Researcher: How does an antibody hold a surface that is strongly basic in some places and greasy in others? That is the problem with this site on ICEBs1 excisionase from *Listeria*. Its helices and loops mix positively charged lysines and arginines with aromatic, aliphatic and small polar side chains, so a binder has to satisfy very different neighbours at once. Here are the sequences, numbered straight along each chain.

Target: MKFLNAKEVAGLMGISVSGAYDIIRKLNAELVQKGYRVKSGKVNELYFKKVYGFTDLGEEEHHELRANA

Starting antibody, heavy then light variable domain: VH: EVQLVESGPALVKPTQTLTLTCSFSGFSLSTGYIAISWIRQPPGKALEWLALIDILGPPDYITYSSSLKTRLTISKDTSKSQVVLTMTNMDPVDTATYYCARKFVDEDDDHDRLDLWGRGTLVTVSS VL: QPVLTQPPSASGTPGQRVTISCSGSSSNIGANSVSWYQQVPGTAPKLLIYGNNNRPSGVPDRFSGSKSATSASLAISGLQSEDEADYYCAAEDDSYNDRTVFGGGTKLTVL

Predicted structure:
């Protein structure tokens, strides 16, 4: 299982590191509610990419679209 | 200077509830994630992790030792720069030095660490 | 019992190199980085090594760490009398959210 740190999230989203931590906290709260494992200060790469539309072509049953942030 | 200080009773009776406070000060804006963990150490024995709370929320993030979670409650008051741990139904085997420590995760890497520790507070549970 | 296994004691003479081992599993050391803590008797633990081999500011370069598979090692070169302390390894364990697991500690005696 691969995790993104705050700097990696900031780079992918084009936002500040402070903003990246806000995203990480929100997504980890969602994952905990779903019964998934989390690591504080980092986010599951697959979940992040799914929620924000950063998926490789052919990985899903439908293409993921880039989310407006 | 960055500091953590534990406070609470030195002596509790069996079945009583222990309340410990971790006061944190001098936390400059760091380039990383910060949480407070509680760790205990029975006399002459190893360190045991108890709980963690994210102090930078919202949303709040809290996790507990699985074996102790029914007895533990952790909370924060960021306006007072305090984290509080409550442990119910104390028993003589819970006699230990209780530490609070800062968990830090750098924005540039994914290596978490307990980079700052309080000096600890000894809690003795009488018979 | 501690989740990570360390020898209960180690010893050396001043100037020698000493290593302290730490054995874990795929869910902790195998998946996550290792940190080491020094505890001088009567004091709180202090971070000595993080990220397997990184020294925080103020830790002498004679302290080094390594990790291979599910095991880790702390090395102390140029042993000094002030190094007499308990040493604990730690790692997160992926079995639970943000759970830190510790070794049982190694008491280092400088002869």
């Amino acid at each position: 299982m691969k995790f993104l740190n705050a700097k990696e999230v900031a780079g992918l989203m084009g936002i500040s590191v402070s903003g990246a931590y806000d995203i990480i906290r929100k997504l980890n709260a969602e994952l905990v509610q779903k019964g998934y494992r989390v690591k504080s200060g980092k986010v599951n790469e697959l979940y992040f990419k799914k929620v924000y539309g950063f998926t490789d072509l052919g990985e899903e049953e439908h293409h993921e679209l880039r989310a407006n942030a | 200077e960055v500091q953590l200080v534990e406070s609470g009773p030195a002596l509790v009776k069996p079945t009583q509830t222990l309340t410990l406070t971790c006061s944190f000060s001098g936390f400059s804006l760091s380039t990383g994630y910060i949480a407070i963990s509680w760790i205990r150490q029975p006399p002459g024995k190893a360190l045991e992790w108890l709980a963690l709370i994210d102090i930078l929320g919202p949303p709040d993030y809290i996790t507990y030792s699985s074996s102790l979670k029914t007895r533990l409650t952790i909370s924060k008051d960021t306006s007072k720069s305090q984290v509080v741990l409550t442990m119910t139904n104390m028993d003589p085997v819970d006699t230990a030095t209780y530490y609070c420590a800062r968990k830090f995760v750098d924005e540039d890497d994914d290596h978490d660490r307990l980079d700052l520790w309080g000096r600890g507070t000894l809690v003795t549970v009488s018979s | 019992q501690p989740v990570l296994t360390q020898p209960p004691s180690a010893s050396g003479t001043p100037g020698q190199r000493v290593t302290i081992s730490c054995s874990g599993s795929s869910s902790n050391i195998g998946a996550n980085s290792v940190s080491w803590y020094q505890q001088v008797p009567g004091t709180a633990p202090k971070l000595l090594i993080y990220g397997n081999n990184n020294r925080p500011s103020g830790v002498p370069d004679r302290f080094s760490g390594s990790k291979s598979a599910t095991s880790a090692s702390l090395a102390i070169s140029g042993l000094q009398s002030e190094d007499e302390a308990d040493y604990y390894c730690a790692a997160e364990d992926d079995s639970y959210n943000d759970r830190t697991v510790f070794g049982g500690g190694t008491k280092l005696t400088v002869l």

Modeller: The structures and the binding outcomes here all come from computation, not measurement, so experiments could disagree. In the starting model, heavy D108 forms a salt bridge with target K7, and light D94 forms one with target K39. Heavy Y33 and light D98 both reach target S40, while heavy Y61 packs against target V38.

Researcher: First trial: heavy K103Y in CDR-H3 with light Y96H in CDR-L3. Is this variant worse at binding than the starting design?

Modeller: Yes, much worse, by prediction, so the start remains the best design so far. K103 only grazes target S40, and Y96 only grazes target R37. The variant's own contacts can't be modelled reliably, and such slight old ones don't explain so large a drop.

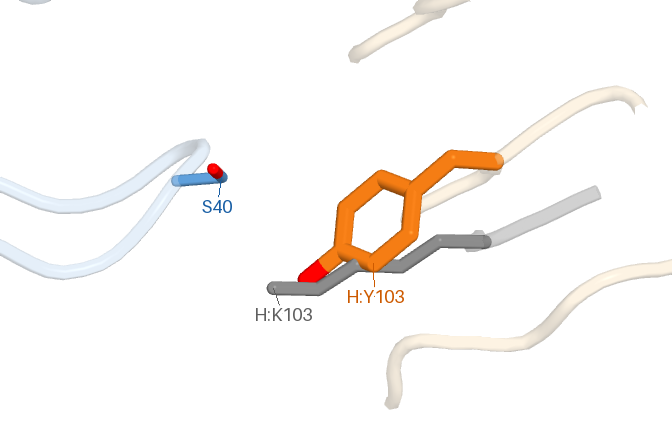
Heavy K103Y near target S40, with the old side chain gray, the new one orange and the target blue. Throughout, dashed lines are the polar contacts of just the one model drawn; the text counts only contacts that most of the models share.

Researcher: Next, two CDR-H3 edits together, heavy D108N and D110P. Which direction does binding to the target move?

Modeller: Sharply downward, the model predicts, and the start stays in place. D108 has its salt bridge with target K7, while D110 packs on target K42 and bonds to it through its backbone. Both edits remove a negative charge beside a lysine, which probably hurts, but the trial can't divide the blame.

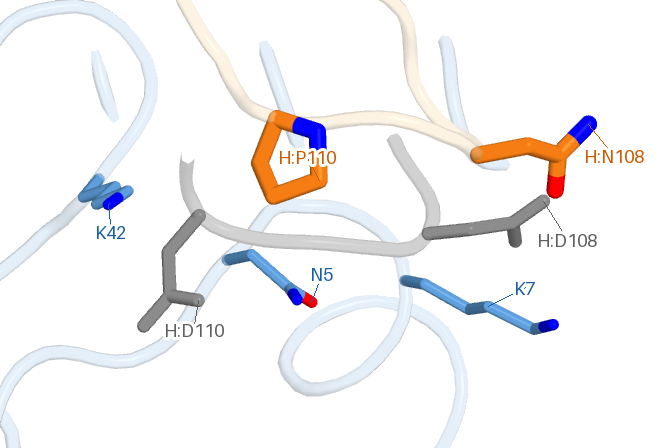
Heavy D108N and D110P, drawn with target N5, K7 and K42.

Researcher: Then take heavy D108I alone. I'm curious whether it leaves the target bound more firmly than the best design so far does.

Modeller: No, less firmly, according to the prediction, and the edit is dropped. Isoleucine is uncharged, so it can't keep the salt bridge with target K7. That is the likely reason, though the variant's pose is uncertain.

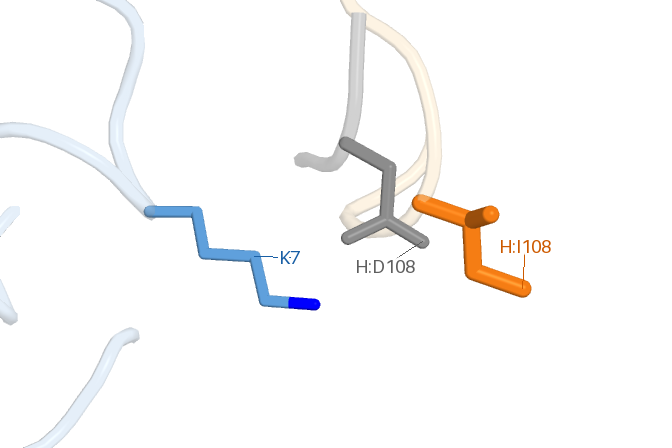
Heavy D108I beside target K7, with the variant laid onto the earlier design's pose.

Researcher: One position earlier in CDR-H3 is heavy E107. Is binding better after E107Y, or not?

Modeller: Better, the model predicts, and E107Y is carried forward as the new best design so far. E107 has a backbone-to-backbone bond with target K7 and packs on target V17. Y107 keeps both, adds a backbone bond to target A6 and packs on K7 as well. Heavy Y61 also gains packing on target S40, while D108 loses its salt bridge with K7. Tyrosine's larger surface probably outweighs that loss.

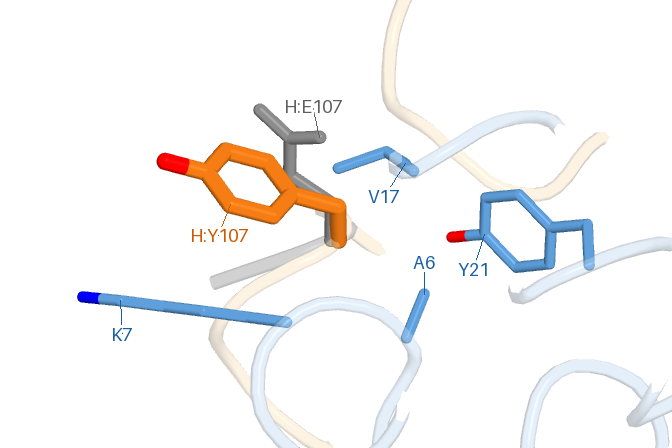
Heavy E107Y, drawn with target A6, K7, V17 and Y21.

Researcher: On that design, consider heavy Y33R in CDR-H1. Is the variant worse at binding than the best design so far?

Modeller: Yes, far worse, as predicted, so Y33 stays. Y33 packs on target Y21, S40 and G41, bonds to Y21 through its backbone and also hydrogen-bonds to S40. Arginine has no aromatic ring, which may cost some of that packing in this pose. Its own contacts can't be placed confidently.

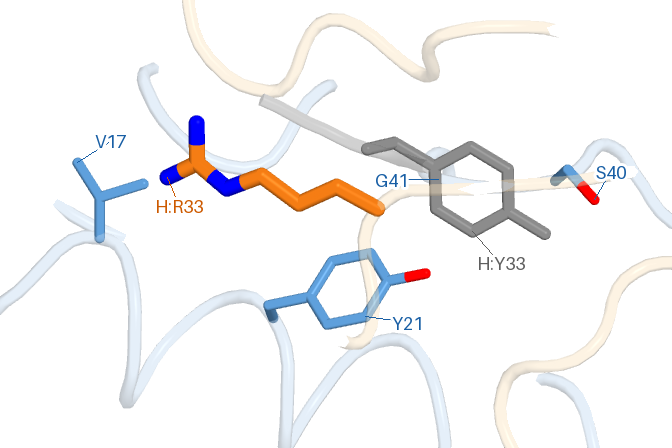
Heavy Y33R, drawn with target V17, Y21, S40 and G41.

Researcher: Now heavy D108G in CDR-H3 with light D98P in CDR-L3. What is the direction of any change in binding?

Modeller: Strongly downward, by prediction, and neither edit is kept. D108 now bonds to target N5 through its backbone and packs on K7. Light D98 packs on target K39 and S40, and its side chain bonds to the S40 backbone. Glycine and proline both lack a polar side chain, a plausible cause, but the two effects can't be separated.

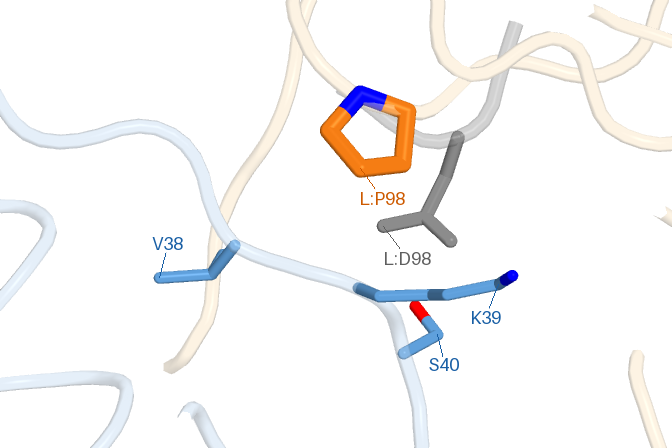
Light D98P, drawn with target V38, K39 and S40.

Researcher: What about heavy G57S in CDR-H2? Would it hold the target more firmly than the best design so far?

Modeller: No, less firmly, in the model's estimate, so G57 stays. G57 only brushes target R25, whereas S57 packs on it. Heavy P59, however, loses its own packing on R25. The new contact seems to replace a neighbour's rather than add to it, which may be why nothing is gained.

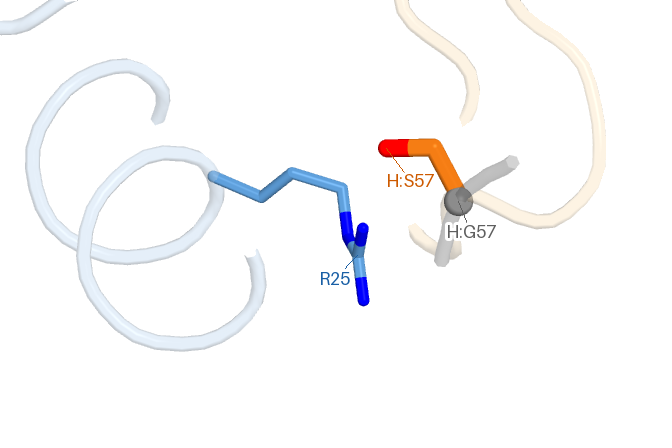
Heavy G57S beside target R25.

Researcher: Back to the tyrosine at heavy 107. Is binding better after Y107F, or not?

Modeller: Not; it's predicted to be worse, and Y107 stays. The edit removes only a hydroxyl. Yet the modelled contacts of Y107 are backbone bonds to target A6 and K7 and packing on K7 and V17, none of which clearly needs that hydroxyl. The contacts leave the drop unexplained, but ring size alone evidently isn't the whole story.

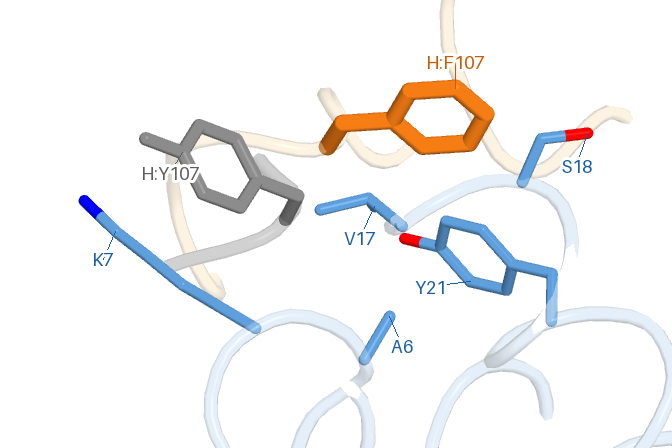
Heavy Y107F, drawn with target A6, K7, V17, S18 and Y21.

Researcher: On the light chain, N97Q in CDR-L3 adds length but keeps the amide. Is this variant worse than the best design so far?

Modeller: Yes, far worse, the prediction says, and N97 stays. N97 packs on target R37, and its side chain bonds to the backbone of V38. Glutamine offers the same chemistry on a longer chain, so the extra length probably spoils the fit.

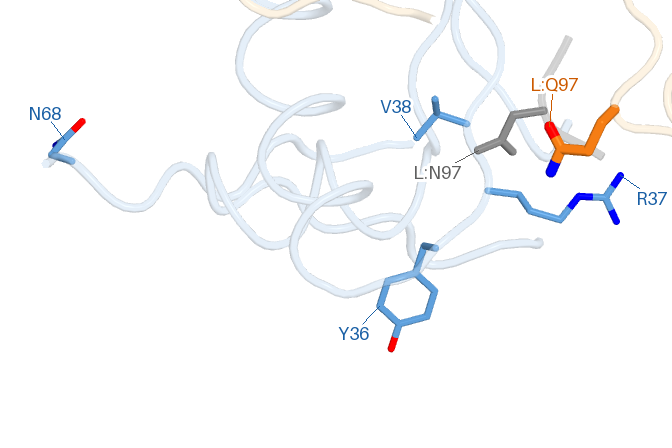
Light N97Q, drawn with target Y36, R37, V38 and N68.

Researcher: Next, heavy L56N in CDR-H2 with light S95N in CDR-L3. Which way does binding go?

Modeller: Downward, by prediction, so both edits are dropped. L56 packs on target R25, but N56 bonds to it through its backbone instead. S95 only skims target R37, and N95 gains a backbone bond there. Elsewhere, heavy Y33 loses its hydrogen bond to S40 and D110 its backbone bond to K42. Those losses may outweigh the gains, though neither edit can be singled out.

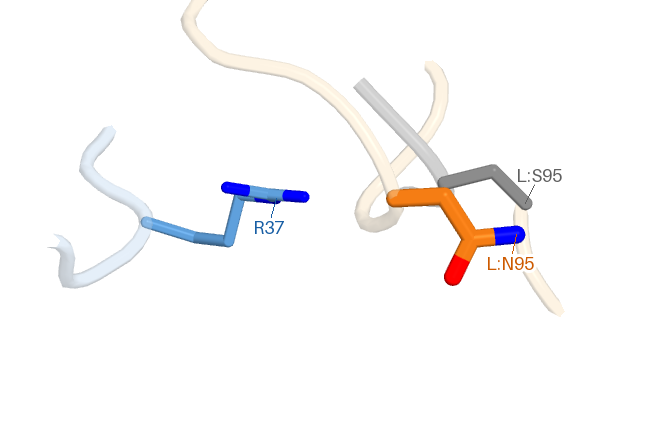
Light S95N beside target R37.

Researcher: Consider light D94E and D98F, both in CDR-L3. Is the target bound more firmly than by the best design so far?

Modeller: No, far less firmly, the model predicts, and the pair is set aside. D94 has the salt bridge with target K39, and D98 has its polar contacts with S40. Glutamate keeps the charge on a longer side chain, while phenylalanine can't replace D98's polar bonds. Either change could be responsible.

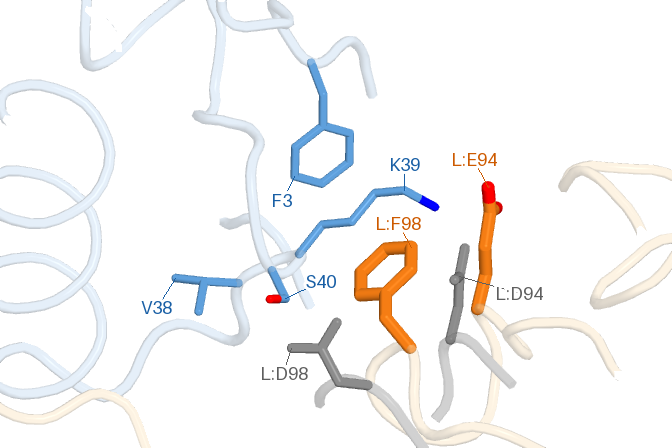
Light D94E and D98F, drawn with target F3, V38, K39 and S40.

Researcher: In CDR-H2, is binding better after heavy Y61K, or not?

Modeller: Not; it's predicted to be much worse, and Y61 stays. Y61 packs on target V38 and S40. Lysine loses the aromatic ring and brings a positive charge to a stretch that already contains R37 and K39, so repulsion is a likely cost.

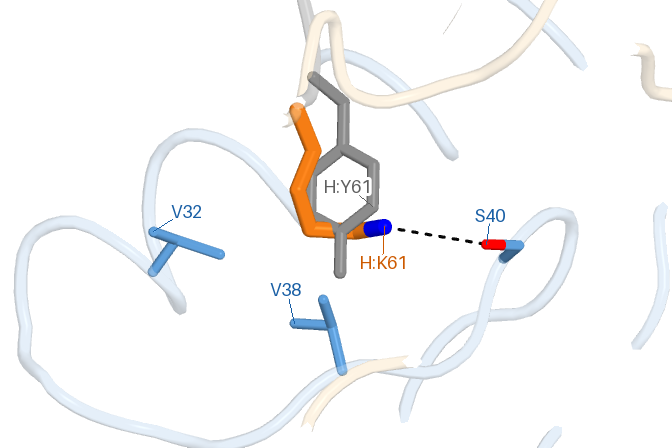
Heavy Y61K, drawn with target V32, V38 and S40.

Researcher: Heavy T31I in CDR-H1 comes with light N97D in CDR-L3. Is this variant worse at binding than the best design so far?

Modeller: Yes, worse, by prediction, so neither edit is retained. T31 has no steady contact with the target. N97 packs on R37 and bonds to the V38 backbone, and aspartate gives up its amide. That may matter, but T31I could contribute too.

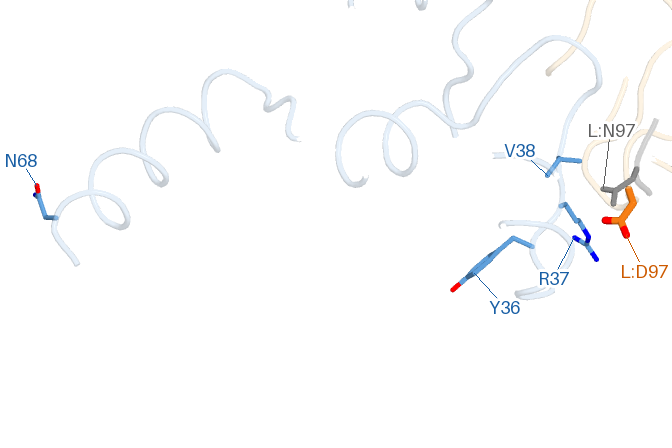
Light N97D, drawn with target Y36, R37, V38 and N68.

Researcher: Heavy V105I in CDR-H3 is a small change in size. What direction does binding take?

Modeller: Upward, and by a large margin, in the prediction. V105I joins E107Y in the new best design so far. V105 lightly touches target Y21 and K42, and I105 lightly touches S40 as well. Meanwhile, light D98 loses its packing on K39. Isoleucine offers slightly more nonpolar surface, but these contacts hardly account for so large a gain.

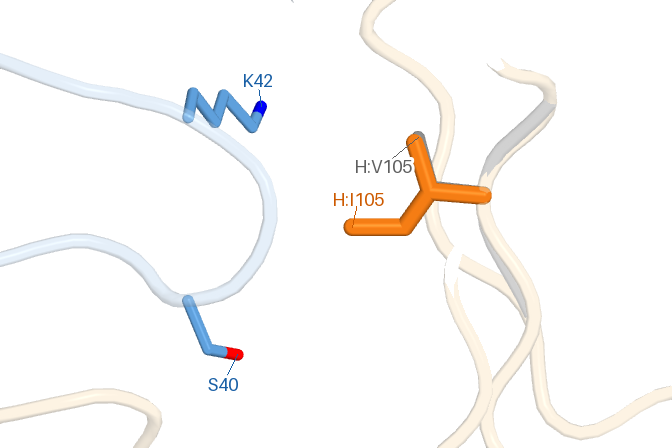
Heavy V105I, drawn with target S40 and K42.

Researcher: Now heavy D106S in CDR-H3 with light D98P in CDR-L3. Does this pair hold the target more firmly than the best design so far?

Modeller: No, far less firmly, as modelled, and both edits are dropped. D106 barely meets target Y21. D98 still packs on S40 and hydrogen-bonds to it, including to its backbone, and proline can't supply those side-chain bonds. That is a plausible reason, but P98 again comes with a partner.

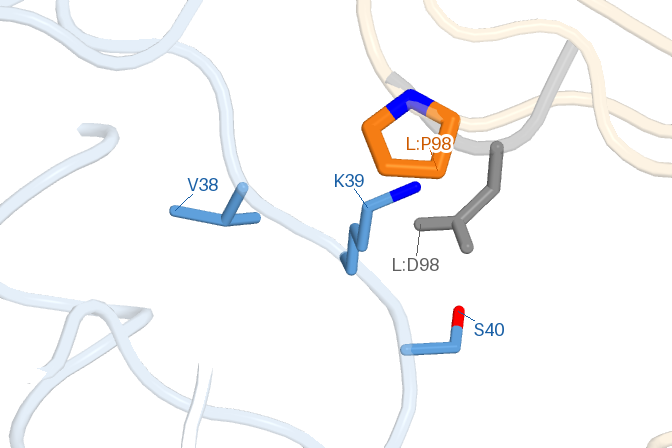
Light D98P, drawn with target V38, K39 and S40.

Researcher: Heavy Y33R in CDR-H1 returns, this time with light D98F in CDR-L3. Is binding better after the pair, or not?

Modeller: Better, the model predicts, and both edits are carried forward. The whole pose shifts. R33 keeps only packing on target Y21, losing Y33's contacts with S40 and G41. F98 trades D98's bonds to S40 for packing on F3, V38 and K39. Heavy D54 now bonds to S40, and L56 reaches N28 and A29. On the other side, P59 loses R25, while Y61 and K103 lose S40. A nonpolar ring probably suits F3 and V38, but the gain belongs to the pair. Y33R alone was predicted to do badly, though before V105I was present.

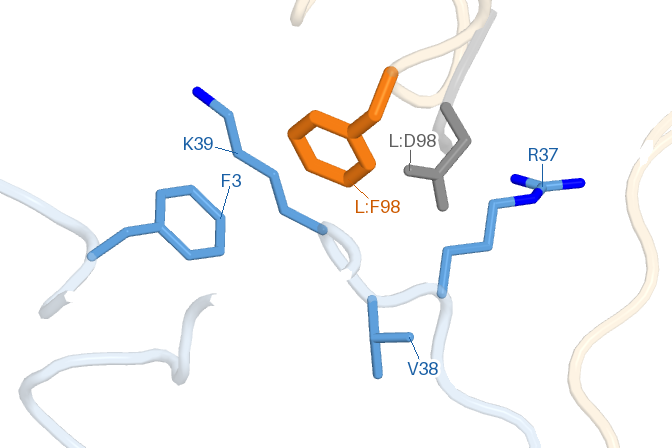
Light D98F, drawn with target F3, R37, V38 and K39, with the old binder laid onto the new pose.

Researcher: Take heavy F104L in CDR-H3 with light S95D in CDR-L3. Is this variant worse than the best design so far?

Modeller: Yes, far worse, by prediction, so the design stays as it was. Neither F104 nor S95 has a steady contact with the target, so the contacts don't explain the drop.

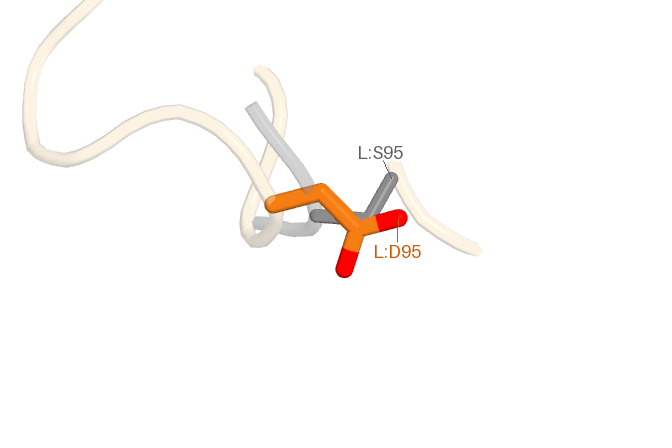
Light S95D, with the variant laid onto the earlier design's pose and no target residue close enough to be drawn.

Researcher: Which design finishes as the overall best?

Modeller: The one with heavy Y33R, V105I and E107Y plus light D98F, predicted to bind far better than the start.

Final antibody, heavy then light variable domain: VH: EVQLVESGPALVKPTQTLTLTCSFSGFSLSTGRIAISWIRQPPGKALEWLALIDILGPPDYITYSSSLKTRLTISKDTSKSQVVLTMTNMDPVDTATYYCARKFIDYDDDHDRLDLWGRGTLVTVSS VL: QPVLTQPPSASGTPGQRVTISCSGSSSNIGANSVSWYQQVPGTAPKLLIYGNNNRPSGVPDRFSGSKSATSASLAISGLQSEDEADYYCAAEDDSYNFRTVFGGGTKLTVL

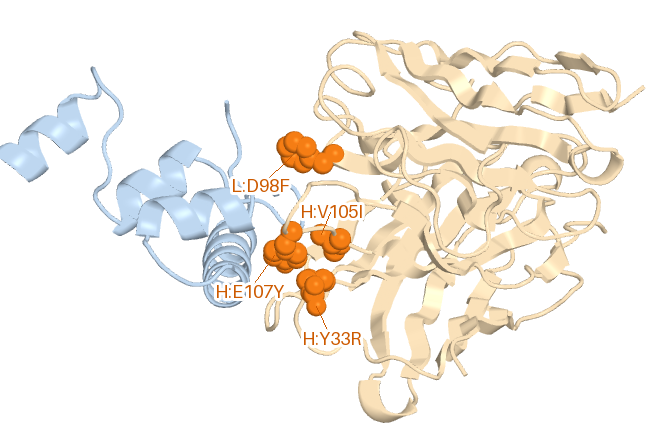
The whole final complex, with the target pale blue, the binder pale orange and the side chains that differ from the start shown as orange spheres.

Researcher: So what does this target want from a binder?

Modeller: The predictions favor acids facing the lysines. In the final model, heavy D109 pairs with target K7, heavy D110 with K42 and light D94 with K39. Heavy D108 now bonds to N5 and Y21. Replacing it with isoleucine alone hurt, and asparagine and glycine fell in combinations, so aspartate looks worth keeping.

The greasier patches favor nonpolar or aromatic side chains. Heavy L56 and P59 cover A29, Y61 covers V32 and V38, and Y107 packs on Y21 and I24. At 107, tyrosine is favored over both glutamate and phenylalanine. At 105, isoleucine is favored over valine. Light F98 suits F3 and V38, but its support comes only alongside heavy R33, so treat them as a pair.

Light N97 favors a short amide: glutamine did badly, and aspartate fell alongside another edit.

As for what to avoid, the clearest case is lysine at heavy 61, near the target's own positive charges. Serine at heavy 57 is also disfavored. Proline at light 98 did badly twice, though never alone. And a position with little visible contact isn't necessarily free to change: heavy F104L with light S95D was predicted to cost a great deal.